# Minibinder swaps against a bacterial CBS domain protein

The starting design is a 74-residue minibinder with three helices, all resting on the target, a bacterial CBS domain-containing protein.

Target sequence: MKVVELMNKNVVTCHPSEKLNIILNKLELFKIAGMPVVDKGKLVGIISQSDILKGLKSGAIGDISVADVMTADVITVSPTESAVLVAKIMIEKHVNRIPIMDNEKLVGIVTRGDIIKAVAECG

Starting design: SVSKPTRAKLMKKAMKDPETQKLLMTILQNFKAEILKAAKQGKTPEGLGPVTLAEALEAIKSVERHMEIVAKAQ

Helix 1 lies against the target's M1 and A118 to C122, helix 2 spans target V84, I91, R112 and I116, and helix 3 meets target K117 to G123. The structures and binding effects here, however believable, are computed and not measured.

Each round alters the baseline, the best design so far, and swaps carry forward only where stated. Target residues are labelled as such; all others are the binder's.

## Round 1: M to W at position 11, G to H at 47, S to F at 62

M11 in helix 1 nestles among target M1, A118, V119 and C122. The loop residue G47 makes a backbone hydrogen bond to target Q49, and S62 in helix 3 grazes target V119, C122 and G123. The variant scores far below the baseline. No reliable pose emerges, perhaps because three larger side chains crowd the interface.

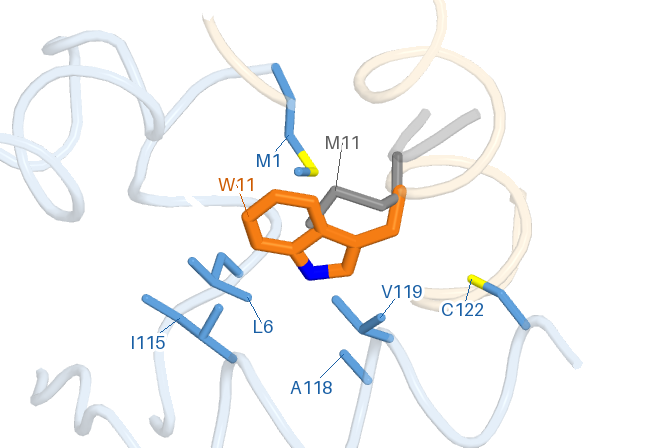
M to W at position 11 near target M1, A118, V119 and C122, with the old side chain gray, the new one orange and target residues blue. Each close-up shows one of several predicted models, with close polar atoms joined by dashes; a bond that most other predictions lack is treated as absent in the text.

## Round 2: R to H at position 7, L to E at 10

In helix 1, R7 forms a salt bridge with target E121 and touches target M1 and A118, while L10 leans on target M1 and E5. The predicted effect is strongly negative, with no dependable placement. Histidine probably cannot keep the bridge, and E10 would put an acid beside target E5.

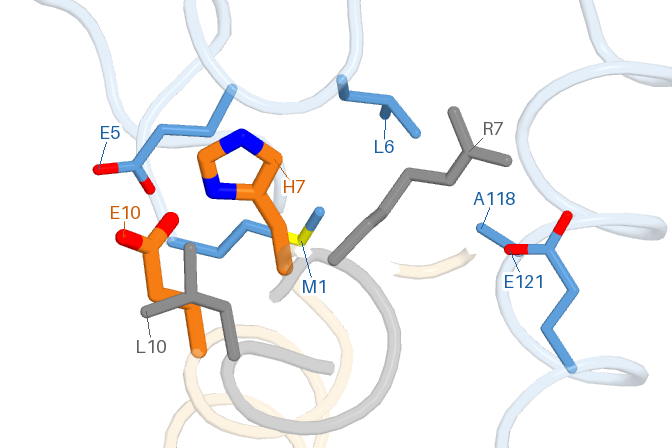
R to H at position 7 and L to E at 10, near target M1, E5 and E121.

## Round 3: A to V at position 8, M to W at 11, T to L at 26

A8 touches target E121, M11 fills its patch around target V119, and T26 in helix 2 meets target I91. This is a much poorer predicted binder. Yet V8 adds target C122, W11 adds target A83 and I115, and L26 keeps target I91. The extra contacts do not explain the drop, though the bulky tryptophan may fit with strain.

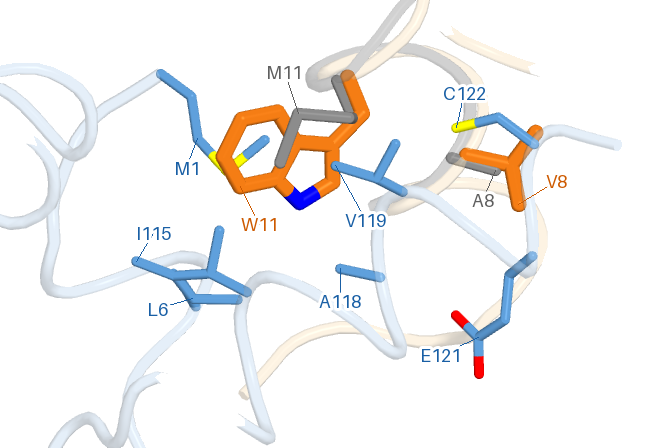
M to W at position 11 and A to V at 8, near target I115, E121 and C122.

## Round 4: A to G at position 8, G to M at 47

A8 rests on target E121, and G47's backbone bonds to target Q49. The modelled interface deteriorates. Both new residues only brush the target, and V2 and K4 lose their contacts. Glycine may loosen helix 1, while methionine may disfavor the loop's shape.

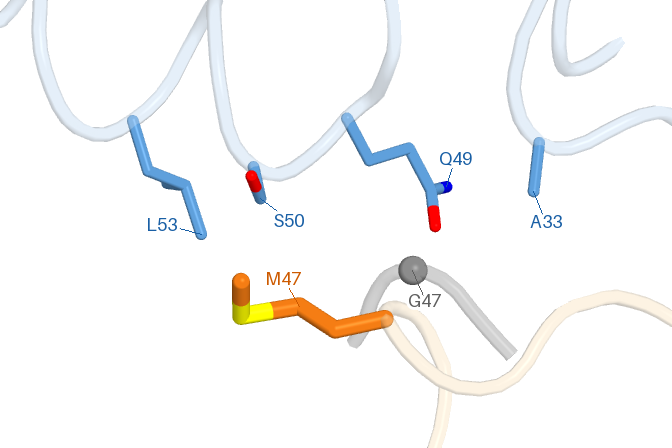
G to M at position 47, near target Q49 and L53.

## Round 5: M to E at position 11, L to E at 48

M11 has largely nonpolar target neighbors, and the loop's L48 skims target A33 and R112. The result is far inferior by the score and has no trustworthy pose. Burying a charge at position 11 is a plausible cause.

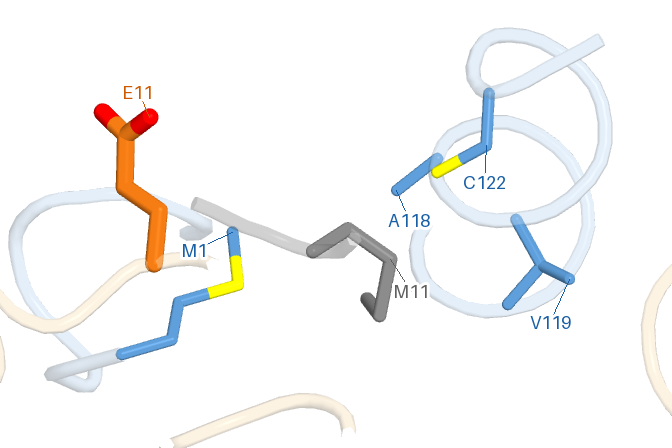
M to E at position 11, near target M1, A118, V119 and C122.

## Round 6: M to Y at position 11, T to Y at 26, L to K at 28

M11 sits against target A118 and V119, T26 against target I91, and L28 against target I116. The predicted effect is heavily negative, and the binder finds no settled position. Rigid rings and a new charge may all suit these greasy surfaces badly.

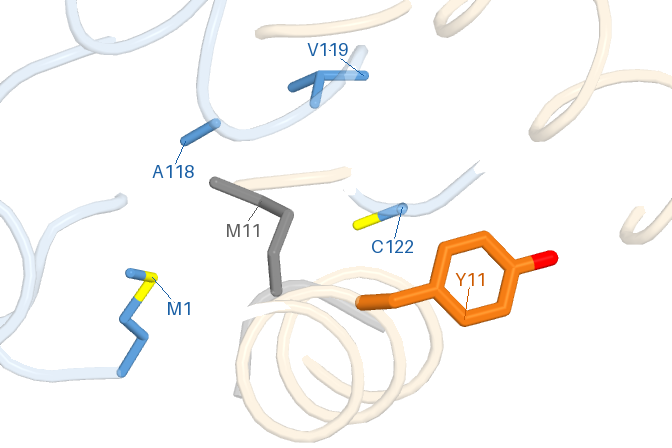
M to Y at position 11, near target M1, A118, V119 and C122.

## Round 7: K to R at position 4, A to K at 14, E to A at 58

K4 contacts target E121, A14 just reaches target M1, and E58 lies on target A120. The design scores far below the baseline. Its placement is uncertain and the cause unclear, though lysine may be too long for position 14.

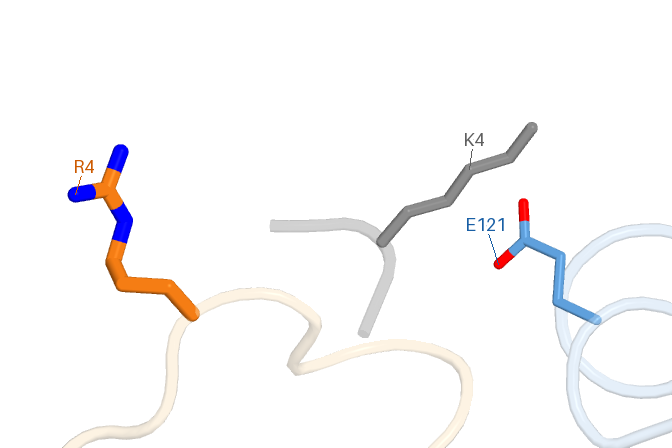
K to R at position 4, near target E121.

## Round 8: K to L at position 4, R to S at 7

K4 and R7 both meet target E121, R7 through its salt bridge. The modelled interface deteriorates sharply, leaving no credible pose. Removing both positive charges beside this acid probably unmoors helix 1.

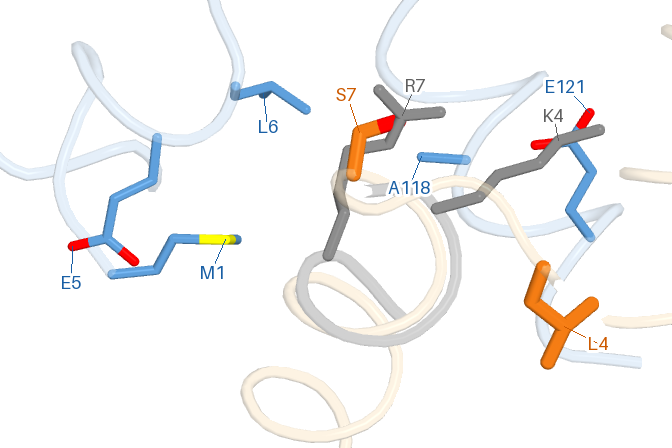
R to S at position 7 and K to L at 4, near target A118 and E121.

## Round 9: R to S at position 7, A to Q at 8, E to L at 34

R7 and A8 contact target E121, and E34 in helix 2 pairs with target R112. The variant is a far poorer predicted binder. It has no reliable pose, plausibly because two salt bridges go at once.

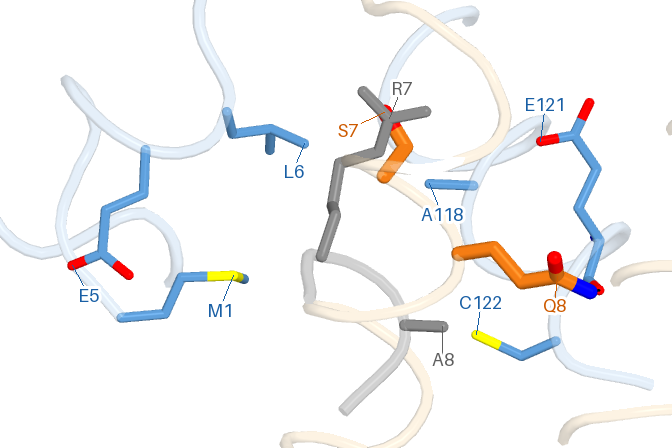
R to S at position 7 and A to Q at 8, near target E121 and C122.

## Round 10: L to E at position 48, S to V at 62

L48 lightly touches target A33 and R112, and S62 lightly touches target V119, C122 and G123. The predicted effect is neutral. E48 gains a salt bridge to target R112 and a hydrogen bond to the backbone of target G113, while V62 settles against target V119 and C122. Contacts lost by E46, E55 and R65 may offset this. Since E48 is tolerated here, E11 looks the likelier culprit in round 5.

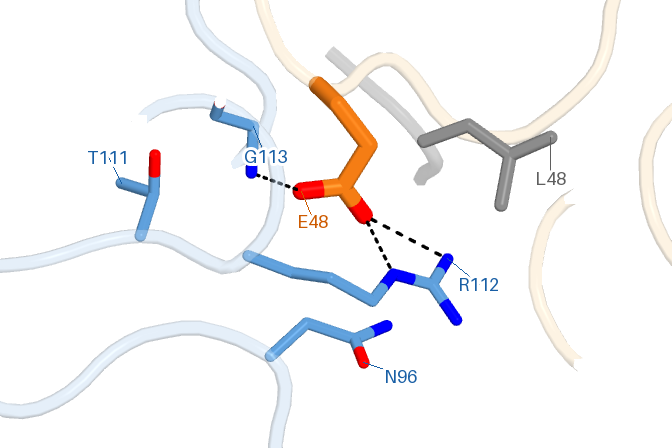
L to E at position 48, near target R112 and G113.

## Round 11: R to H at position 7, E to D at 46, A to L at 59

R7 bridges to target E121, the loop's E46 touches target L53, and A59 sits against target V119 and A120. The outcome is far inferior by the score. The binder shifts: D46 bonds to target N96, R97 and R112, but H7 loses the bridge and L59 makes no lasting contact. The loop's gains apparently cannot repay those losses.

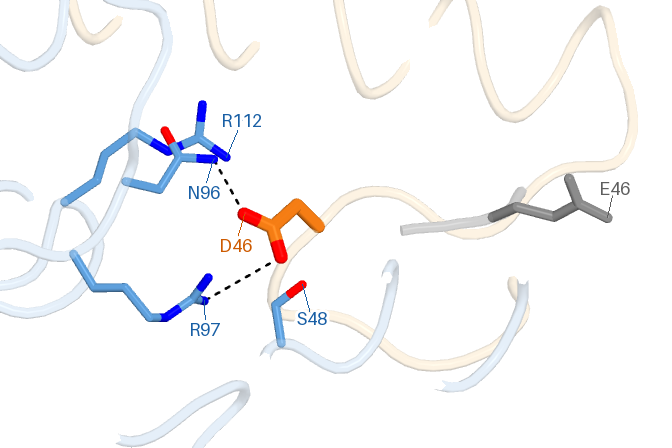
E to D at position 46, near target N96, R97 and R112.

## Round 12: M to R at position 15, E to R at 46, L to F at 48

M15 covers target V119 and C122, E46 meets target L53, and L48 grazes target A33 and R112. The predicted effect is severely negative, with no convincing pose. R15 may bury a charge, and R46 may be repelled by nearby target arginines.

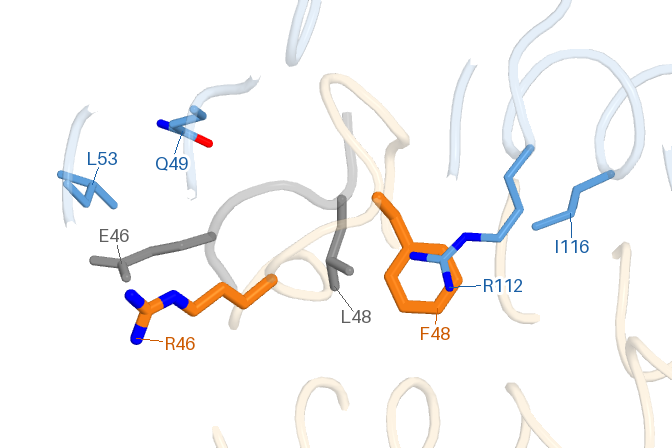
L to F at position 48 and E to R at 46, near target Q49, L53 and R112.

## Round 13: F to Y at position 31, T to S at 44, H to Y at 66

F31 in helix 2 lies on target R112 and I116. Neither T44 in the loop nor H66 in helix 3 holds a steady contact. The modelled interface improves, and all three swaps enter the baseline. Y31 keeps the same partners, S44 stays clear, and Y66 reaches target I116 and A120, while I27 adds target I115 and I116. Fuller cover of this nonpolar patch may explain the gain, though no swap is tested alone.

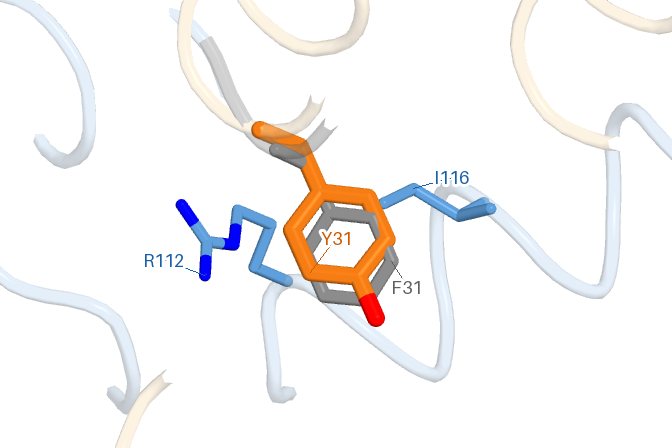
F to Y at position 31, near target R112 and I116.

## Round 14: A to L at position 8, E to D at 34

A8 touches target E121, and E34 pairs with target R112. The variant scores about level with the baseline. L8 adds target C122 and D34 keeps the salt bridge, suggesting that either acid can serve.

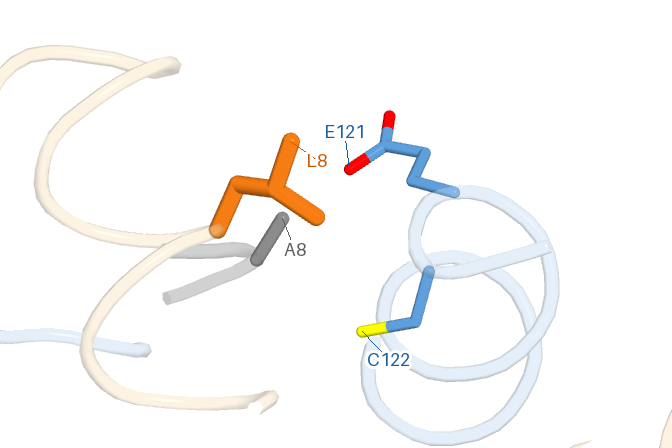
A to L at position 8, near target E121 and C122.

## Round 15: E to Q at position 34, E to A at 46

E34 pairs with target R112. In the current baseline, E46 forms salt bridges with target R97 and R112, hydrogen bonds to target N96 and touches target A33. This is a poorer predicted binder. Q34 retains a hydrogen bond to target R112, while A46 only skims target Q49. The basic patch probably needs negative charge opposite it.

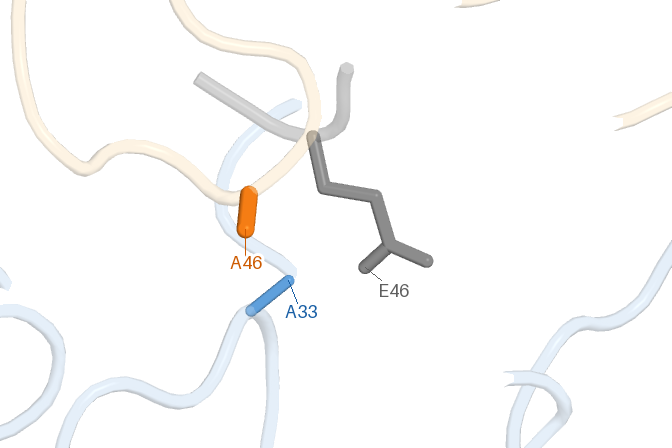
E to A at position 46, near target A33.

## Round 16: L to A at position 23, L to K at 57

L23 in helix 2 rests on target K88 and I91, while L57 in helix 3 has no lasting target contact. The design is superior by the score, and both swaps join the baseline. A23 only grazes the target and K57 stays clear, but E19 now meets target K88. The smaller residue may let that pair approach, and lysine may suit an exposed site; their effects are not separated.

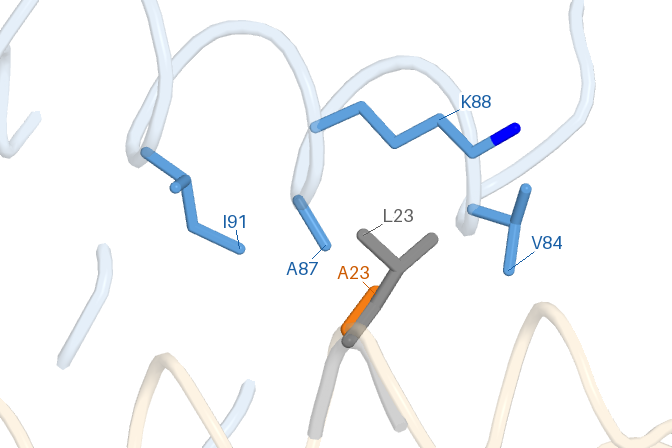
L to A at position 23, near target A87, K88 and I91.

## Round 17: S to A at position 62, E to A at 68

Neither of these helix 3 residues steadily contacts the target in the baseline. The predicted effect is negligible. Both alanines also stay clear, which probably explains why.

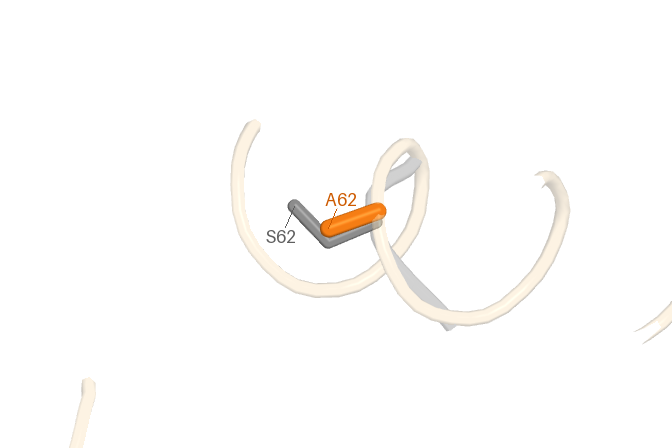
S to A at position 62, with no target residue close enough to be drawn.

## The resulting design

The best design comes from round 16 and carries A23, Y31, S44, K57 and Y66. It scores far above the start, with a confidently modelled interface.

Final sequence: SVSKPTRAKLMKKAMKDPETQKALMTILQNYKAEILKAAKQGKSPEGLGPVTLAEAKEAIKSVERYMEIVAKAQ

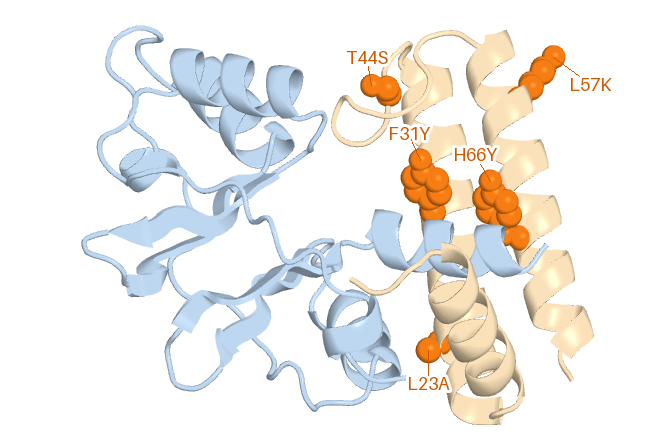
The final complex, with the target pale blue, the binder pale orange and side chains that differ from the start as orange spheres.

## What this target wants

The predictions favor a nonpolar center on target I116 to C122, covered by M11, M15, L24, I27, L28 and tyrosines at 31 and 66, with a small residue at 23 near target I91. Around it they favor complementary charges: R7 against target E121, E19 against target K88, an acid at 34 against target R112, and E46 against target R97 and R112.

They disfavor rings or an acid at 11, replacing R7 or G47, new positive charges at 15 or 28, and removing the acids at 34 and 46 together. Each warning rests on combined swaps, so blame for any single residue is an inference.